Side-chain changes in a nanobody against an HPr domain-containing protein

The target, an HPr domain-containing protein from unclassified Candidatus Omnitrophota: MKVKKKMRVRAKLGLHARPAAMFVEAANKFISKIRVRKDDLVVDGKSILNILMLGVECGDEILVEAEGEDAHQAVETLQEIVDKEDV

The starting nanobody (VHH): DVQLVESGGGLVHPGGSLRLSCAASGRGVNFPLMGWFRQAPGKDREFVAAITRNGRKTYYADSVQGRFTISRDNDKNSVYLQMNSLKPEDTAVYYCAALKLTKIGGEYELKEYWGRGTQVTVSS

Folding the sequences together gives this model.
């Protein structure tokens, strides 16, 4: 099962510091492989170093791809994290 | 072929300090991001700190903010972690990590390299 969804990051810090840690922690709870795309860079969504290197700021759009038996649940959970403004 | 070798671990009293070093060798060691992780017995590996190639951005886990300082010497292909005000809960094996950018089919992907770790023990 493969699910792809565009997400606009609402967290004031983008995917840096605590929001990045929250994203990666959540991603690691799922069996699905998680990839995150911004511009021409594709990173492992389960790796904090990968997410930090992606350089996602507030207001940026990313493509989250999940592949596995829990892909829908993974994308839904990650969407909730990216939607938080005050993290 | 990339190798990361950590050093500087040891036994230290609470409140003490240690400085960890990680030297990178091999092909393509100009890493856009390097960092430190740690793993205590029975726990998952956790992020400690990271630094960009030009040193302009640093990242720290909440548990070490204000006590640890990451720095980098690109001439020596090395990253350092100055650990001050050490606590028993800082006891762990500390791993160096580096990212290498790889282009595959018009997209950039990241490869992670890891060291073998160095033990830090904070105990009375």
């Amino acid at each position: 099962m493969k699910v792809k969804k565009k997400m606009r990051v609402r967290a004031k810090l983008g995917l840096h510091a605590r929001p990045a840690a929250m994203f990666v922690e959540a991603a690691n709870k799922f069996i699905s492989k998680i990839r995150v795309r911004k511009d021409d860079l594709v990173v492992d969504g389960k790796s904090i170093l990968n997410i930090l290197m992606l350089g996602v700021e507030c207001g940026d759009e990313i493509l989250v791809e999940a592949e596995g038996e829990d892909a829908h649940q993974a994308v839904e959970t990650l969407q909730e994290i990216v939607d938080k403004e005050d993290v | 072929d990339v190798q990361l070798v950590e050093s500087g671990g040891g036994l230290v009293h609470p409140g003490g300090s240690l400085r960890l070093s990680c030297a990178a060798s091999g092909r393509g060691v100009n890493f856009p991001l390097m960092g430190w992780f740690r793993q205590a017995p029975g726990k998952d590996r956790e992020f400690v700190a990271a630094i960009t190639r030009n040193g302009r951005k640093t990242y720290y886990a909440d548990s070490v903010q204000g006590r640890f300082t990451i720095s980098r010497d690109n001439d020596k292909n090395s990253v350092y972690l100055q650990m001050n005000s050490l606590k028993p809960e800082d006891t762990a094996v500390y791993y160096c990590a580096a990212l290498k950018l790889t282009k595959i089919g018009g997209e950039y992907e990241l490869k992670e390299y890891w060291g073998r770790g160095t033990q830090v023990t904070v105990s009375s």

Residues are numbered sequentially along each chain, not by an antibody scheme. The site on the target comprised helical residues A17, R18, I48 to N50 and L52 to M53 along with L54; strand residues R35, R37 and L41 to V43; and loop residues D40, S47 and G55. Nothing was tested at the bench, so every structure and effect on binding is a model's prediction. Each design carried one binder mutation and was compared with the parent, the best design up to that point.

1. P32A in CDR1, compared with the parent, produced looser predicted binding. The proline had rested against the target's M53, and the alanine variant could not be placed with confidence. Losing the ring may have cost both nonpolar contact and loop rigidity.

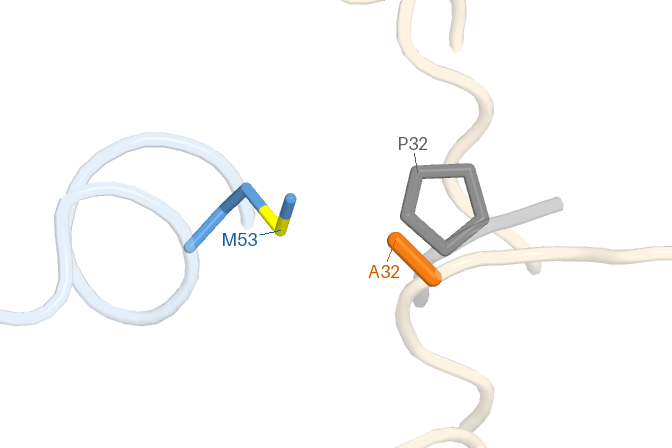
P32A near the target's M53, with the old side chain gray, the new one orange and target residues blue. Here and below, any dashes link polar atoms that lie close in one sampled model; the text follows the consensus of the predictions, so the two can differ.

2. The L33Y variant's engagement with the target likely faded. This CDR1 leucine had nestled against the target's L49 and M53, whereas tyrosine gave no reliable pose. A rigid aromatic ring may be a poor match for the space beside these aliphatic chains.

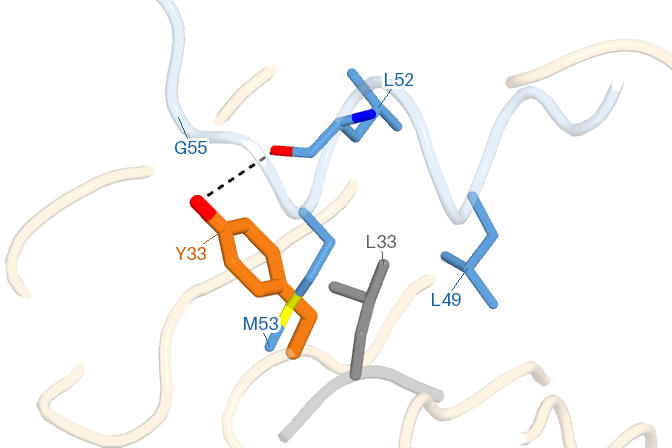
L33Y with target residues L49, L52, M53 and G55.

3. E109T in CDR3 was predicted to leave the binder better able to bind the target. Glutamate had formed a salt bridge with the target's R35 and lain against V42; threonine instead hydrogen-bonded to the V42 backbone. A short polar side chain, with little flexibility to lose, may suit this strand better than a long charged one. This design became the parent.

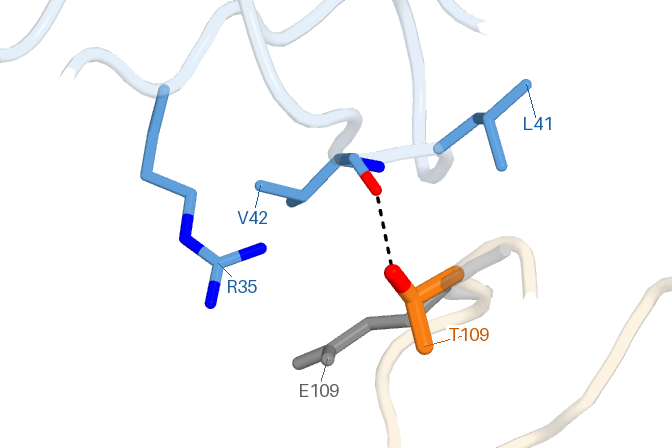
E109T with target residues R35, L41 and V42.

4. E107A in CDR3 gave weaker predicted binding than the parent. The glutamate had paired with the target's R37, and without it the binder's position became uncertain. Alanine cannot balance an arginine's charge, which suggests that this salt bridge helped hold the loop in place.

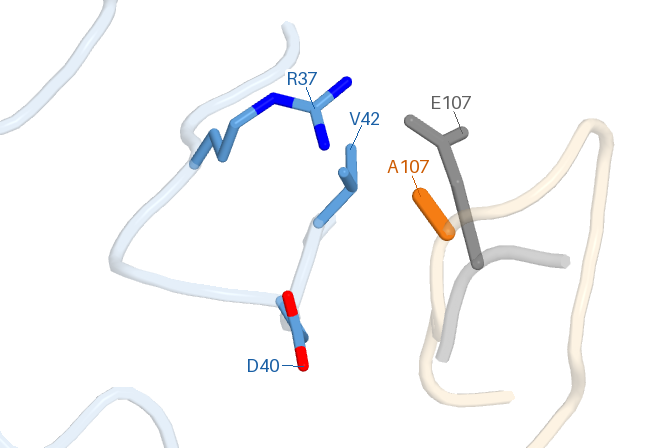
E107A with target residues R37, D40 and V42.

5. The L33I variant's engagement likely remained steady. Isoleucine, a hydrophobe of leucine's size, kept the contacts with the target's L49 and M53. Elsewhere, binder F47 lost touch with target L52, and binder L99 with target M53, at no evident net cost. The parent was retained.

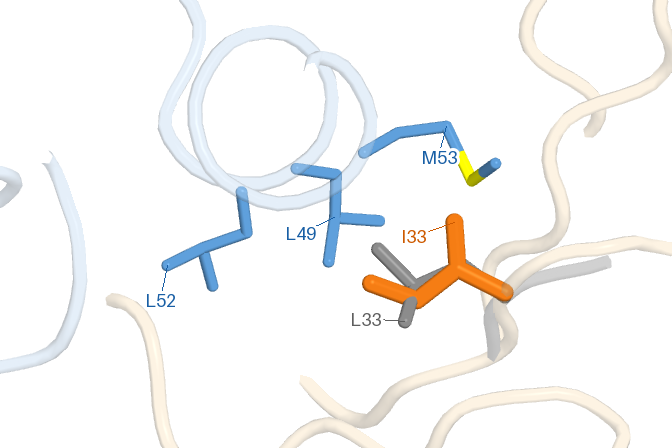
L33I with target residues L49, L52 and M53.

6. Y59N in CDR2 was expected to leave the binder less able to bind. In the parent, tyrosine hydrogen-bonded to the target's H16 and leaned on both H16 and L52. The asparagine variant had no dependable docking geometry. Although polar, asparagine probably lacked the reach and broad face needed here.

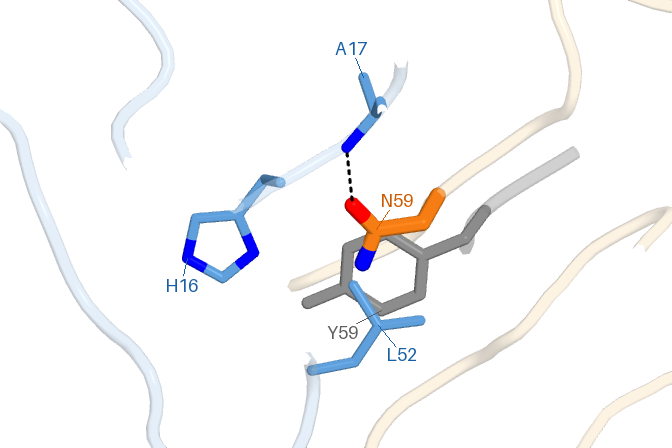
Y59N with target residues H16, A17 and L52.

7. L33V produced much looser predicted binding, and the complex could no longer be modelled confidently. Valine is one carbon shorter than leucine or isoleucine and may have fallen short of the target's L49 and M53. Together, the variants at position 33 suggested a narrow preference for a medium-sized aliphatic chain.

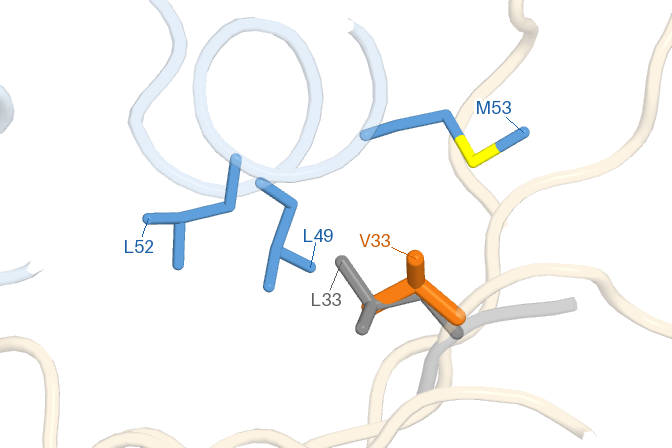
L33V with target residues L49, L52 and M53.

8. With E112S in CDR3, engagement likely weakened. Glutamate had hydrogen-bonded to the target's S47 and N50, while the serine variant's placement was unclear. Serine can also form hydrogen bonds, but it is uncharged and was probably too short to reach those partners.

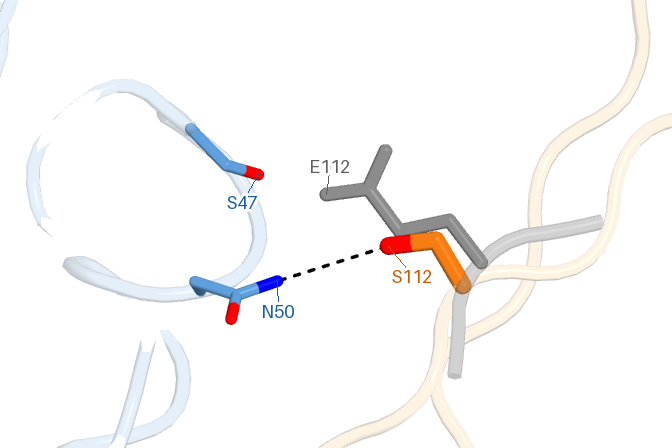
E112S with target residues S47 and N50.

9. Y108S in CDR3 was predicted to leave the binder just as able to bind. Tyrosine had touched the target's D40 and L41, and serine kept only the L41 contact. The backbone-to-backbone hydrogen bonds with D40 and V42 survived, suggesting that the main chain mattered more here than the ring. The parent stayed unchanged.

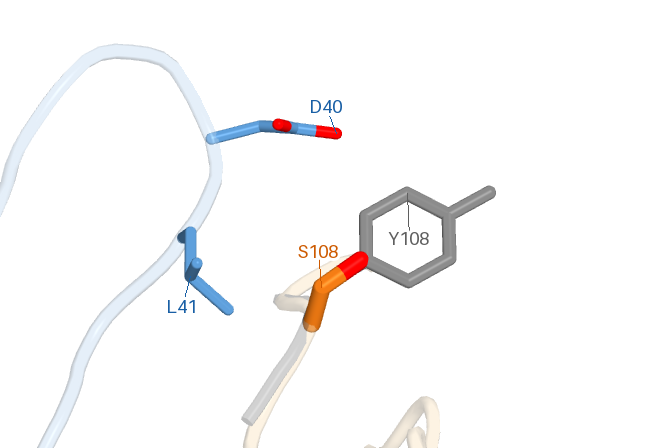
Y108S with target residues D40 and L41.

10. Y59L gave far weaker predicted binding than the parent, with no trustworthy pose. Leucine is hydrophobic, which might suit the target's L52, but it cannot hydrogen-bond to H16. Since asparagine also fared poorly, the position appeared to need tyrosine's combination of a flat ring and a polar tip.

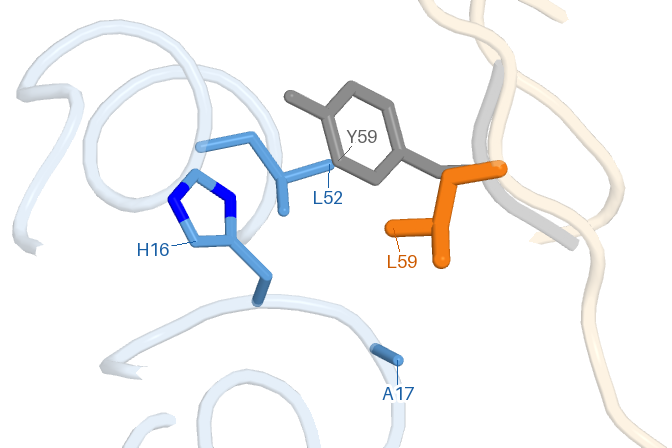
Y59L with target residues H16, A17 and L52.

11. The E112Y variant's engagement likely fell sharply, and its orientation on the target was unresolved. A bulky, neutral ring replaced the flexible carboxylate-bearing chain that had met the target's S47 and N50. As with serine, a hydroxyl seemed a poor substitute, and crowding may have added to the loss.

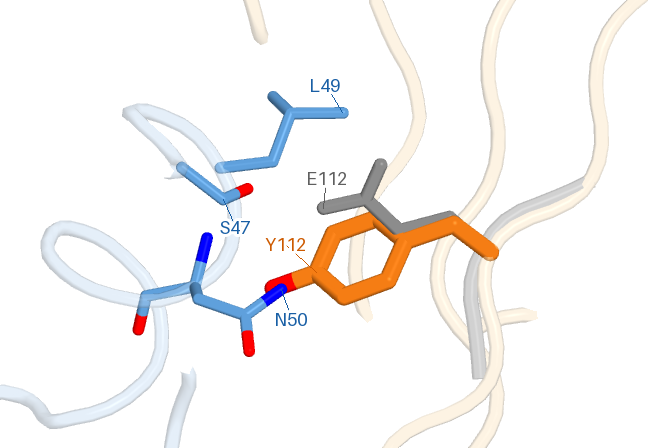
E112Y laid onto the parent's pose, with target residues S47, L49 and N50.

12. Y108R was predicted to leave the binder far better able to bind. Arginine kept tyrosine's contacts with the target's D40 and L41 and the backbone hydrogen bond to V42, while a salt bridge to D40 replaced the backbone bond to that residue. Binder E107 also gained a salt bridge with target R35. Because serine had changed little, the gain probably came from these charge pairs rather than from removing the ring. This design, carrying E109T/Y108R, became the parent.

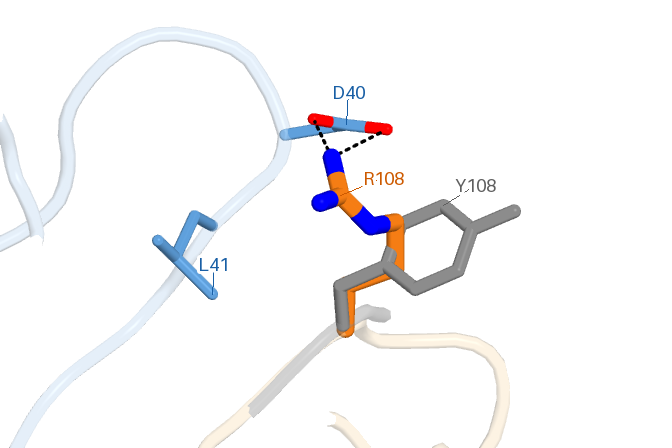
Y108R with target residues D40 and L41.

13. P32D produced looser predicted binding than the parent. Aspartate still touched the target's M53, but binder T109, over in CDR3, lost its hydrogen bond to the target's V42 backbone. The local contacts did not explain that distant change. A charge is a poor partner for methionine, though the loss with alanine as well pointed to a role for proline's ring.

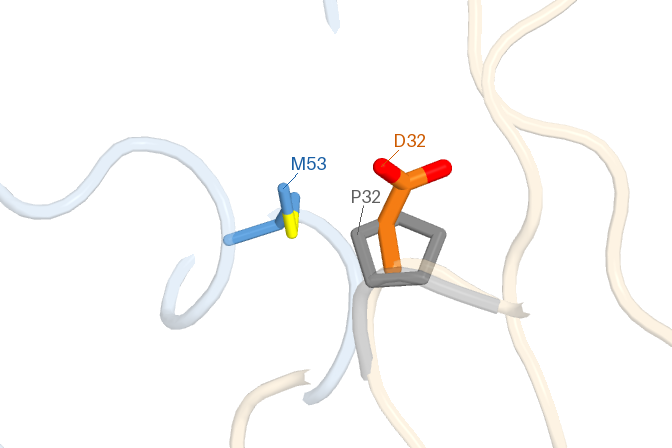
P32D with target residue M53.

14. With A50F in CDR2, engagement likely dropped steeply. Alanine had only grazed the target's L49 and L52, and phenylalanine yielded no convincing complex. Those leucines would be natural partners for a hydrophobic ring, so the likely problem was a lack of room.

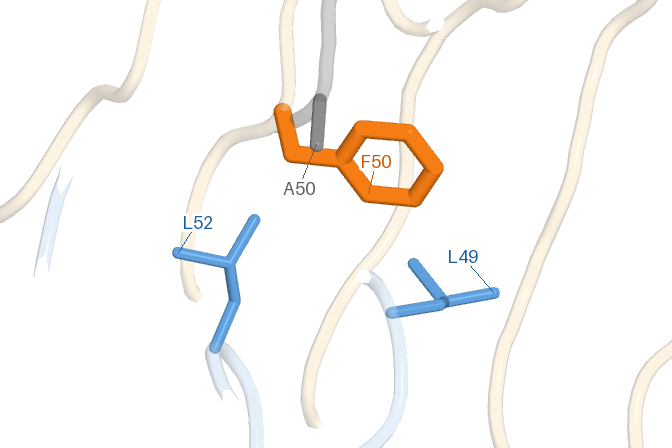
A50F with target residues L49 and L52.

15. L110N in CDR3 was expected to leave the binder less able to bind. Leucine had sat among the target's L41, V43, N50 and M53. Asparagine exchanged that packing for a hydrogen bond to N50, and binder L99 also came into contact with N50. These gains apparently did not repay the loss of a hydrophobe from a largely nonpolar pocket.

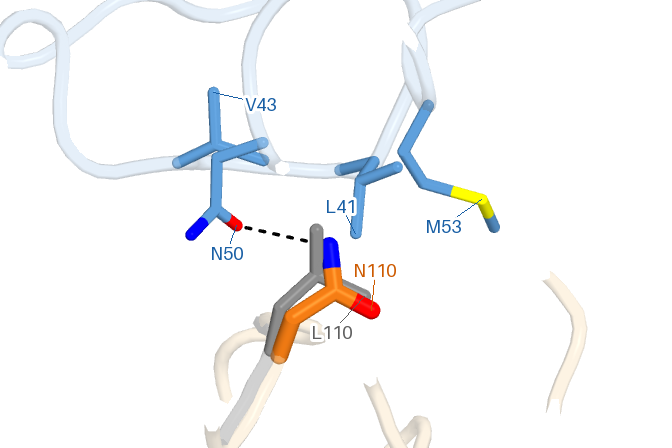
L110N with target residues L41, V43, N50 and M53.

16. T52R in CDR2 produced tighter predicted binding than the parent. Threonine had made no consistent contact with the target. Arginine reached across to hydrogen-bond with the backbone of the target's L52 and M53, and lay against M53. Carbonyls near the end of a helix often lack partners, so they probably suited a long, positively charged donor. The mutation was kept.

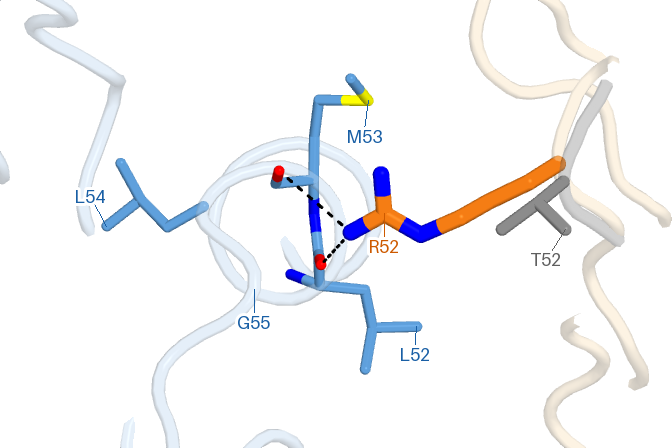
T52R with target residues L52, M53, L54 and G55.

The best design overall carried T52R/Y108R/E109T. It had a confidently modelled interface and was predicted to bind far better than the starting nanobody.

Its sequence: DVQLVESGGGLVHPGGSLRLSCAASGRGVNFPLMGWFRQAPGKDREFVAAIRRNGRKTYYADSVQGRFTISRDNDKNSVYLQMNSLKPEDTAVYYCAALKLTKIGGERTLKEYWGRGTQVTVSS

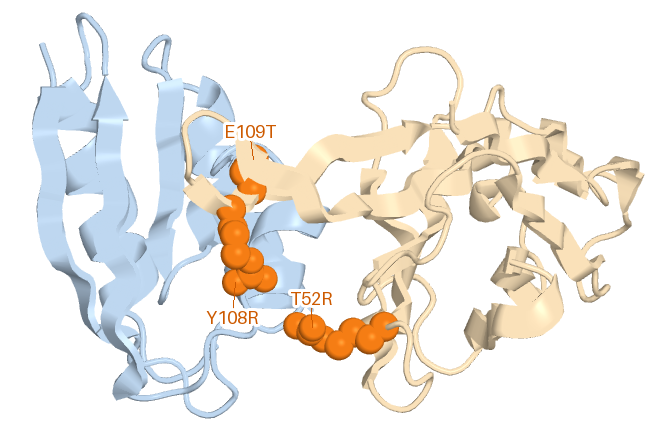
The final complex, with the target pale blue, the binder pale orange and the side chains that differ from the start as orange spheres.

For this target, the predictions favored a closely fitted hydrophobic core around its I48, L49, L52 and M53. On the binder, that meant proline at 32, leucine or isoleucine at 33, a small residue at 50, tyrosine at 59, and leucine at 110 reaching toward the target's L41 and V43. Binder F37, F47 and L99 also lined this core, and D62 paired with target R18, but these positions were not varied.

Around the core, the predictions favored polar groups matched in charge and reach. Binder glutamates at 107 and 112 met the target's R35 and R37, and its S47 and N50, respectively. Arginine at 108 paired with target D40, while threonine at 109 and arginine at 52 hydrogen-bonded to the target's backbone. The changes to avoid were aromatic bulk at binder positions 33, 50 and 112, shorter side chains at 33, 59, 107 and 112, loss of the proline at 32, and a polar residue in the pocket filled by L110.